Substitutions in a minibinder against a Lactobacillaceae cadherin domain-containing protein

The surface covered by this binder was a patch of strands and neighbouring loops, with aromatic and aliphatic side chains among polar and charged ones. It belongs to a cadherin domain-containing protein from Lactobacillaceae, and the sequence used may be just one domain. Nobody measured binding here: all structures and outcomes came from a predictive model.

Target sequence: MEINDFLTIDKLGNSFLAVKGYSENKNRDSGELESYSLEISIQDEKSPFYFDLITVKVKNLNPTVAVESLKNSKTTPVKLANLQMGQFNGRIWINCTDVLPVPTSK

Starting binder, 74 residues: MSRRERVERAFRELRAALRALKRRYPDDDFRVFRELRVERRALVARYGLSPAATKELLRGIQPEYERLEAEANQ

Computed backbone of the complex, before any changes:
């Protein structure tokens, strides 16, 4: 499904699976770390993007779910704080301010 | 072929693809999920699945992935 017709954050749902560890986003000129990116699979079946992948920029250099904790090959359920989505020059951007742990099912 | 039969065939093929991808890329779930999306789209086209049927297909796949993860941790 194309996202550009009904771009709202609610369409992503609230069930996210990090399928890759954090990637670093560095300033091109200085080499300084500016943010992280995280690859997320949408796991909410009510979402039109169910099982699609999105890239989320993490605007936090010290996220609650630690960078080291996501370096293994296993996927990890996460919550995304202040998840926002918009458009700039026809490109979709998605960002959040923190990556939070999901309580285990009990 | 009925709608039920199309979904069932698509499910068996997508499940097989998931298992093969997990075996091929045991340490790269990003690639597993990316390649699985390609297979899903091909199967949706091949079997003419509606959006509702596609959601049903994916609902069946989610526990299969969870089971494969559980087995890998044993």
């Amino acid at each position: 499904m194309e996202i550009n017709d009904f771009l709202t954050i609610d369409k992503l749902g609230n069930s996210f699976l990090a399928v890759k560890g954090y990637s670093e986003n560095k300033n091109r000129d200085s080499g300084e770390l500016e943010s992280y990116s995280l690859e997320i699979s949408i796991q909410d079946e009510k979402s039109p993007f169910y099982f699609d992948l999105i890239t989320v920029k993490v605007k936090n250099l010290n996220p609650t779910v630690a960078v080291e904790s996501l370096k293994n090959s296993k996927t990890t359920p996460v919550k995304l704080a202040n998840l926002q989505m918009g458009q700039f020059n026809g490109r979709i951007w998605i960002n959040c301010t923190d990556v939070l742990p999901v309580p285990t099912s009990k | 072929m009925s709608r039920r039969e199309r979904v069932e065939r698509a499910f068996r093929e997508l499940r097989a693809a998931l298992r093969a991808l997990k075996r091929r890329y045991p340490d790269d779930d990003f690639r597993v999920f990316r390649e699985l999306r390609v297979e899903r789209r091909a199967l949706v086209a091949r079997y003419g699945l509606s959006p509702a049927a596609t959601k049903e297909l994916l609902r069946g796949i989610q526990p299969e992935y969870e089971r494969l993860e559980a087995e890998a941790n044993q």

The binder faced the target mainly with its second and third helices. A script chose the substitutions, and each design was made from and compared with the best so far, called the incumbent.

Design 1. Q62N shortened the binder's Gln62, in helix 3, which hydrogen-bonded to the target's Gln43 and Tyr50 and lay against Tyr50 and Phe51. Introducing it lowered the predicted affinity. The model could not place this binder reliably. Asparagine keeps the amide but is one methylene shorter, so it probably could not reach the same partners.

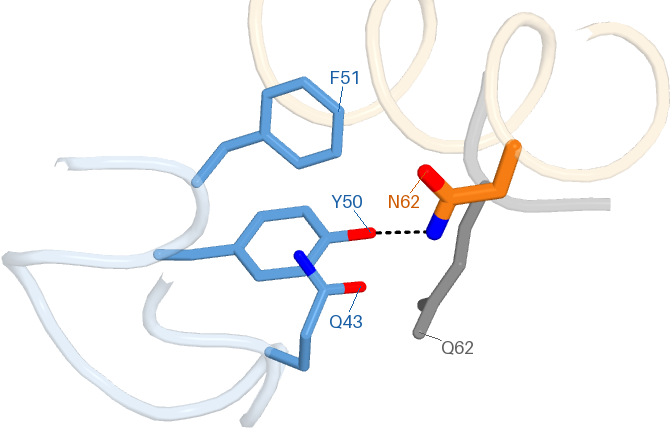
Q62N beside the target's Gln43, Tyr50 and Phe51, with the old side chain in gray, the new one in orange and target residues in blue. Throughout, dashed lines are the polar contacts of just the one model drawn; the text follows the consensus of the predictions, so the two can differ.

Design 2. R40Y replaced the binder's Arg40, in helix 2, which formed a salt bridge with the target's Asp52. Relative to the incumbent, it weakened the modelled association, and no trustworthy complex emerged. Tyrosine can donate a hydrogen bond, but the loss of a positive charge opposite the carboxylate was the likely problem.

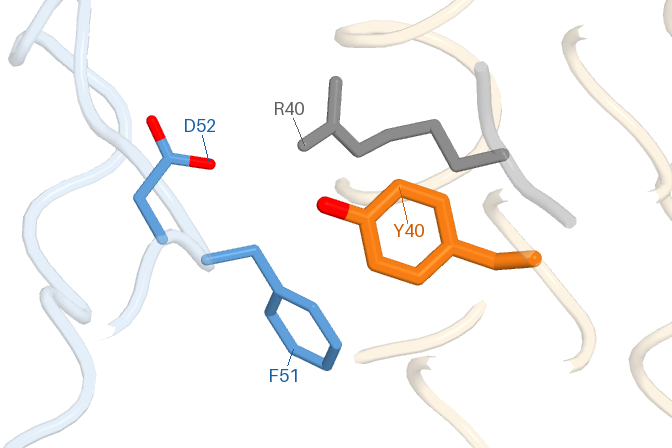
R40Y with the target's Phe51 and Asp52.

Design 3. F33N changed the binder's Phe33, in helix 2, whose ring rested against the target's Val19, Ser41, Phe51, Leu53 and Thr75. The predicted consequence for complex formation was a loss. The binder's position became uncertain, presumably because a small polar amide could not fill a broad, mostly hydrophobic site.

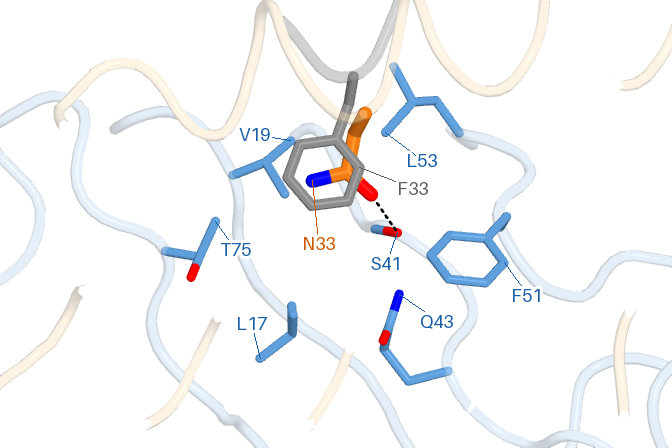
F33N among target residues including Val19, Phe51 and Leu53.

Design 4. E69V altered the binder's Glu69, in helix 3, which only grazed the target's Lys74 and Thr75. With it introduced, binding was expected to stay about the same. Valine leaned on Thr75, while the binder's Asp29 traded packing for a hydrogen bond to that threonine and its Asn73 bonded to the threonine's backbone. These small changes apparently balanced out, and the incumbent stayed.

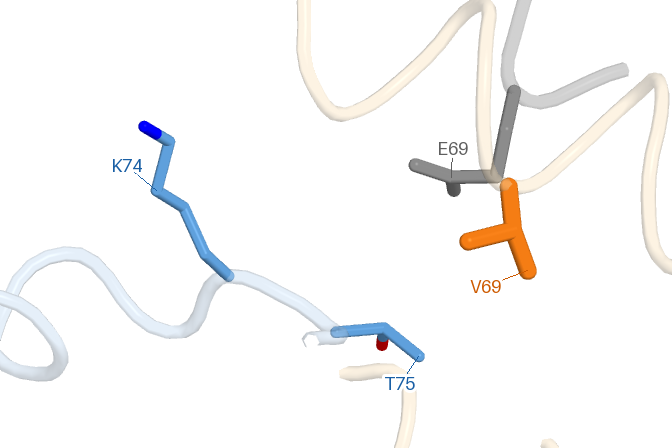
E69V near the target's Lys74 and Thr75.

Design 5. I61M exchanged the binder's Ile61, a helix 3 residue in contact with the target's Phe51. The computed verdict was that binding worsened, with no dependable placement of the binder. Both side chains are hydrophobic, so the compact, branched shape of isoleucine may have suited the ring better than flexible methionine.

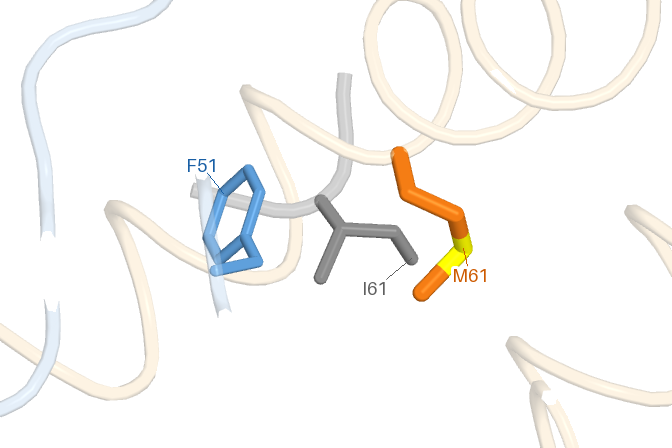
I61M next to the target's Phe51.

Design 6. D29P replaced the binder's Asp29, at the start of helix 2, where it touched the target's Thr75. Adding it was predicted to make binding much tighter, and this design became the incumbent. Proline nestled against the target's Ser73, Lys74 and Thr75, although the binder's Tyr65 lost its hydrogen bond to Thr75. Proline is well suited to a helix's first turn, and it may have stiffened the backbone while giving this loop a compact nonpolar surface.

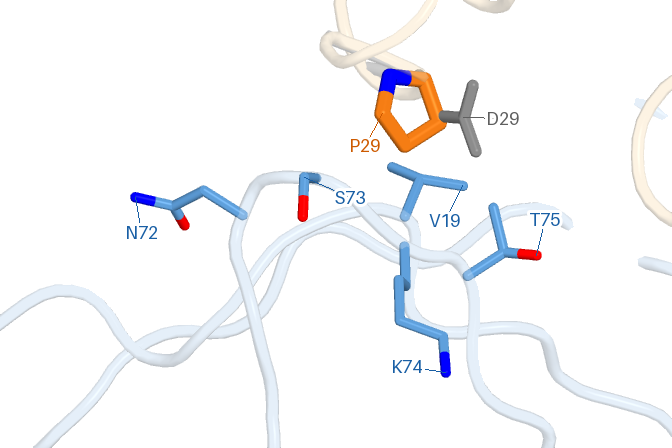
D29P alongside the target loop from Asn72 to Thr75.

Design 7. R41D reversed the charge of the binder's Arg41, in helix 2, which had only marginal contact with the target's Asp52. Introducing it raised the predicted affinity, making D29P/R41D the incumbent. The aspartate had no lasting target contact, but the binder's Gln62 gained a hydrogen bond to the backbone of the target's Gln43, and Tyr65 recovered its bond to Thr75. The benefit was probably indirect, perhaps through charge balance in an arginine-rich helix.

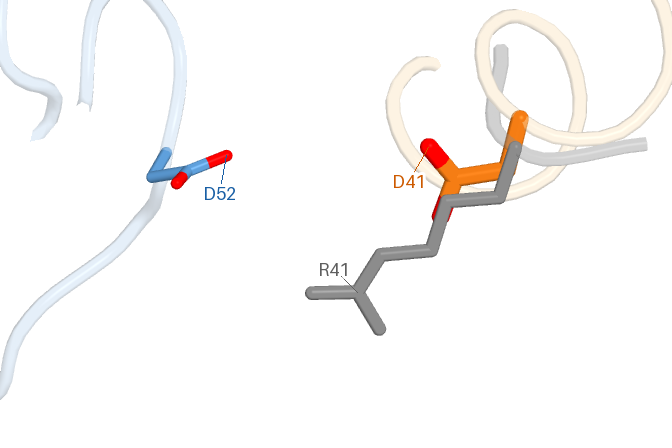
R41D in the vicinity of the target's Asp52.

Design 8. E39V changed the binder's Glu39, a helix 2 residue with no consistent target contact. Relative to the incumbent, it did not appreciably alter the modelled association and was not kept. Valine stayed clear of the target too, which likely explains the indifference.

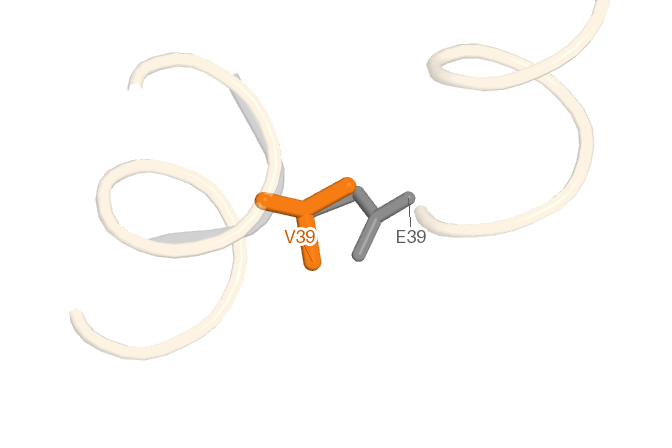
E39V, with no target residue close enough to be drawn.

Design 9. E69V was applied to the D29P/R41D incumbent, in which the binder's Glu69 hydrogen-bonded to both the backbone and the side chain of the target's Thr75. The predicted consequence for complex formation was a large loss, and the model found no convincing arrangement. Valine's side chain cannot make those bonds. A substitution tolerated in design 4 had apparently become costly once the glutamate was engaged.

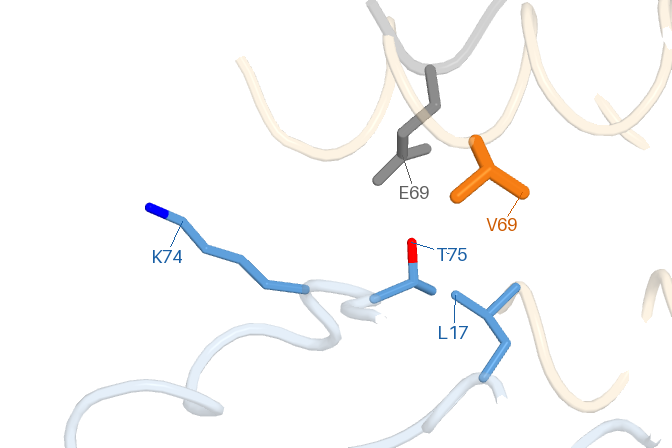
E69V with the target's Leu17, Lys74 and Thr75.

Design 10. L58S replaced the binder's Leu58, in helix 3, which lay against the target's Tyr50 and Phe51 and had a backbone hydrogen bond to Tyr50. With serine there, binding was expected to weaken sharply. The complex could not be modelled with confidence. A backbone bond needs no particular side chain, so the likelier cause was the loss of nonpolar bulk against the aromatic rings.

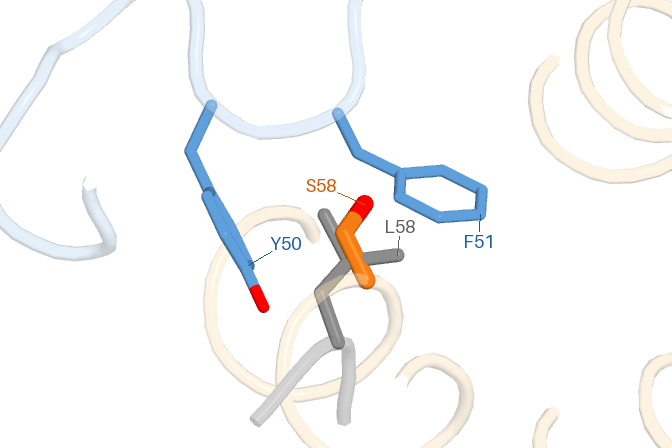
L58S opposite the target's Tyr50 and Phe51.

Design 11. F33L put an aliphatic residue in place of the binder's Phe33, which by then contacted the target's Leu17, Val19, Ser41, Phe51 and Leu53. The computed verdict was much worse binding. Leucine kept Val19, Phe51 and Leu53 but missed Leu17 and Ser41. The binder's Tyr65 left Thr75 for Leu17 and Phe51, its Ile61 lost Phe51, and its Asn73 settled against Lys74. Together with F33N, this suggested that the site needed the ring's size and shape as well as its hydrophobicity.

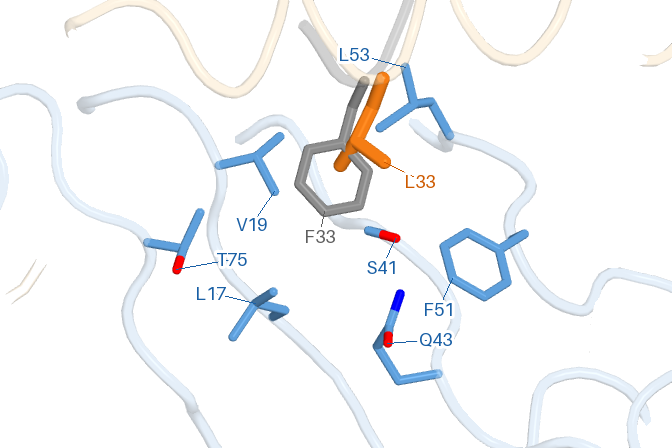
F33L among target residues including Leu17, Val19, Ser41, Phe51 and Leu53.

Design 12. Q62P replaced the binder's Gln62, which hydrogen-bonded to the target's Tyr50 and to Gln43, backbone included, while touching Tyr50 and Phe51. Adding it was predicted to make binding far weaker, and no reliable binding mode was found. Like asparagine, proline presumably lacked the reach for those bonds. It also has no side-chain amide and, in mid-helix, may have bent helix 3.

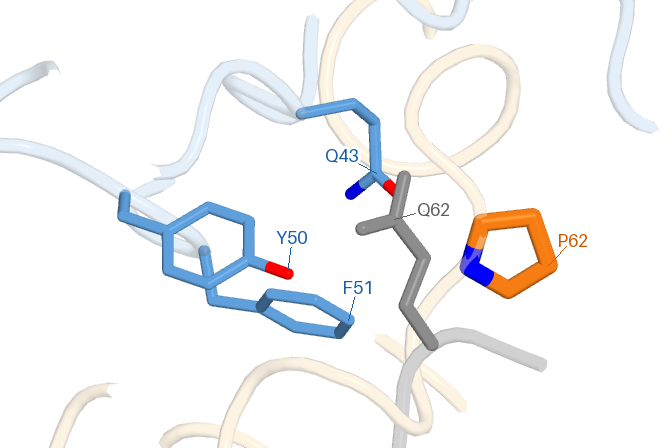
Q62P laid onto the earlier design's pose, with the target's Gln43, Tyr50 and Phe51.

Design 13. R37K swapped the binder's Arg37, in helix 2, which rested against the target's Asp52 and Leu53. Introducing it kept the predicted affinity about level, so the incumbent remained. Lysine just brushed Asp52, and the binder's Gln62 lost its bond to the Gln43 backbone. Arginine's particular contacts were evidently dispensable when another flexible, positive side chain took over.

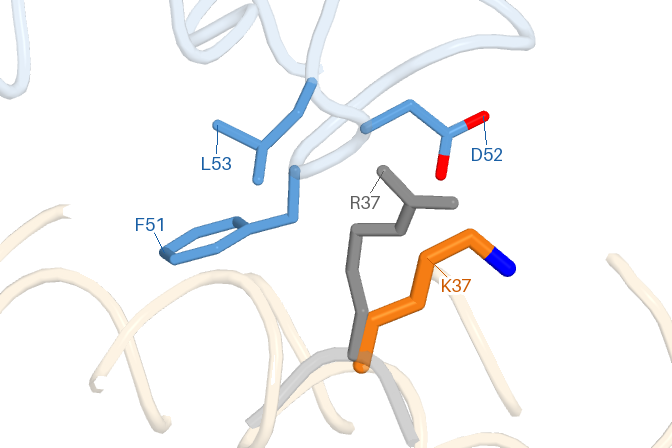
R37K near the target's Phe51, Asp52 and Leu53.

Design 14. N73D put a charge on the binder's Asn73, near the end of helix 3, which scarcely reached the target's Lys74. Relative to the incumbent, it left the modelled association essentially unchanged and was dropped. Aspartate formed a salt bridge with Lys74, while the binder's Tyr65 lost its hydrogen bond to Thr75. An ion pair at the rim competes with water and may have been worth little.

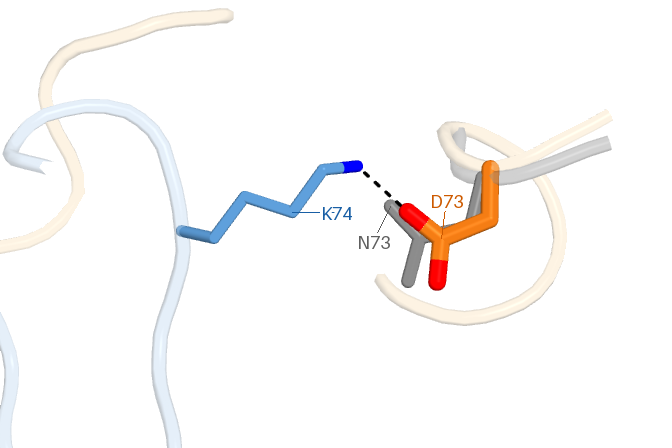
N73D beside the target's Lys74.

Design 15. P29L replaced the binder's Pro29, which sat against the target's Ser73, Lys74 and Thr75. The predicted consequence for complex formation was a heavy loss. Leucine kept those contacts and added packing and a backbone-to-backbone hydrogen bond with the target's Asn72, and the binder's Phe33 reached Thr75. However, the binder's Asp27 left Ser73, and its Gln62 lost the Gln43 backbone bond and its packing with Tyr50. The bulkier residue may have shifted the binder, and, like the original aspartate, it lacked proline's rigidity.

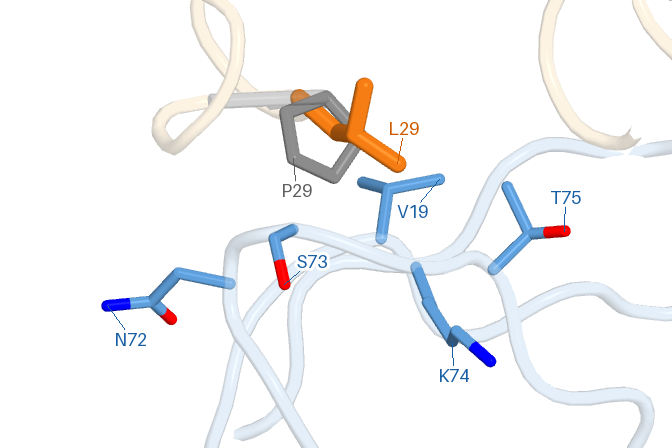
P29L with the target's Val19 and the loop from Asn72 to Thr75.

Design 16. R37F placed an aromatic ring at the binder's position 37, where arginine touched the target's Asp52 and Leu53. With it introduced, binding was expected to weaken greatly. The model could not settle on a docking arrangement, possibly because a bulky, rigid, nonpolar ring fitted poorly beside Asp52.

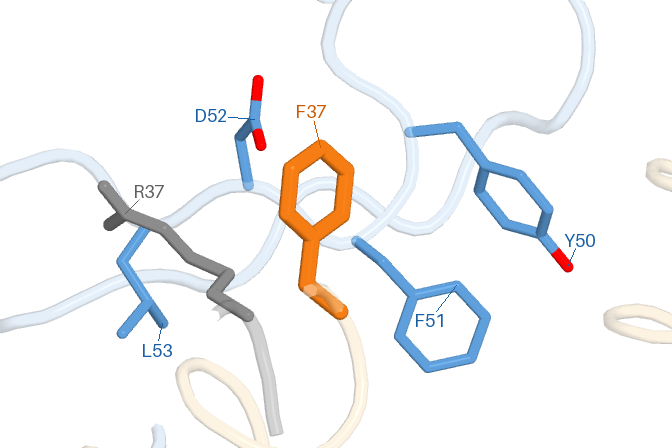
R37F with the target's Tyr50, Phe51, Asp52 and Leu53.

Design 17. R37D reversed the charge of the same binder arginine, next to the target's Asp52 and Leu53. The computed verdict was that binding worsened severely, and the binder's placement was unreliable. Repulsion from Asp52 was the likely reason, since this position lay closer against it than position 41 did.

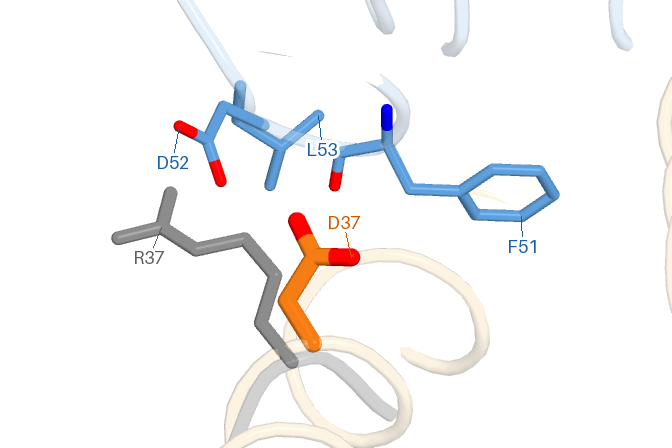
R37D laid onto the earlier design's pose, with the target's Phe51, Asp52 and Leu53.

Design 18. R37N put a short, neutral amide in place of the binder's Arg37 and its contacts with the target's Asp52 and Leu53. Adding it was predicted to make binding tighter, and it was kept. Asparagine hydrogen-bonded to the backbone of the target's Phe51, while the binder's Tyr65 lost its bond to Thr75. Unlike the similarly sized aspartate, asparagine can donate a hydrogen bond and does not repel Asp52, which probably accounted for the difference.

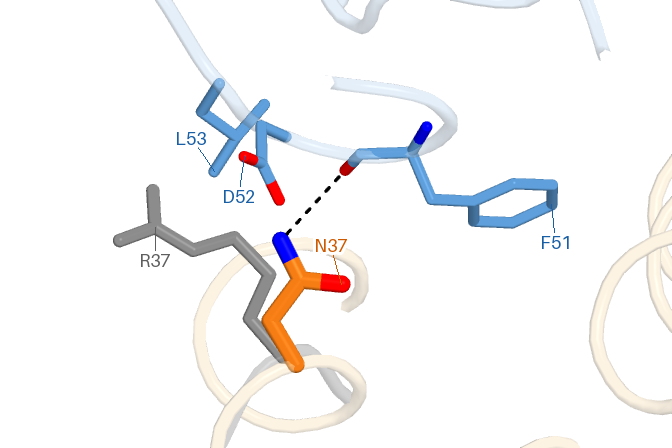
R37N near the target's Phe51, Asp52 and Leu53.

The best design overall carried D29P/R37N/R41D. Its interface was modelled with confidence, and it was predicted to bind far better than the starting design.

Final binder: MSRRERVERAFRELRAALRALKRRYPDDPFRVFRELNVERDALVARYGLSPAATKELLRGIQPEYERLEAEANQ

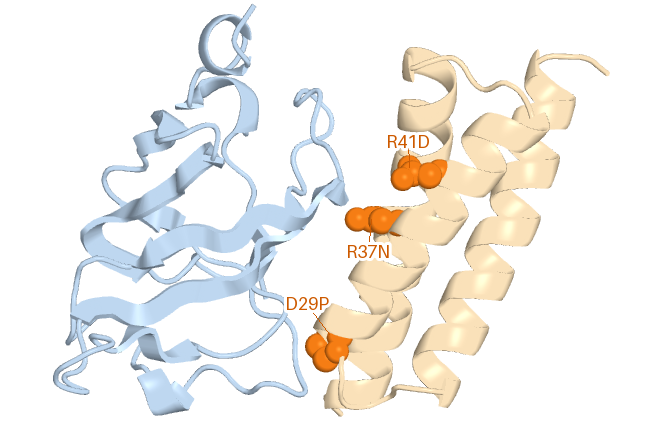
The whole final complex, with the target in pale blue, the binder in pale orange and the side chains that differ from the start as orange spheres.

For this target, the predictions favored a closely fitted hydrophobic centre: the binder's Phe33 over the target's Leu17, Val19, Phe51 and Leu53, Leu58 against Tyr50 and Phe51, and Ile61 against Phe51. The binder's Phe30, which contacted the target's Val19, Lys20, Glu39 and Leu53, and its Arg59, paired with Glu45, also belonged to the interface but were never varied.

Around that centre, the predictions favored polar groups of the right reach: Gln62 for the target's Gln43 and Tyr50, Arg40 for Asp52, Asn37 for the Phe51 backbone, and Glu69 for Thr75 once those bonds had formed. Proline was preferred at binder position 29, facing the target's Ser73 to Thr75, and aspartate over arginine at 41, for reasons the contacts left unclear.

They disfavored smaller or more polar residues at binder positions 33 and 58, methionine at 61, a shorter side chain or proline at 62, tyrosine at 40, leucine at 29, and an acid or a bulky ring at 37. Valine at binder position 39 and an added salt bridge at 73 brought no predicted benefit.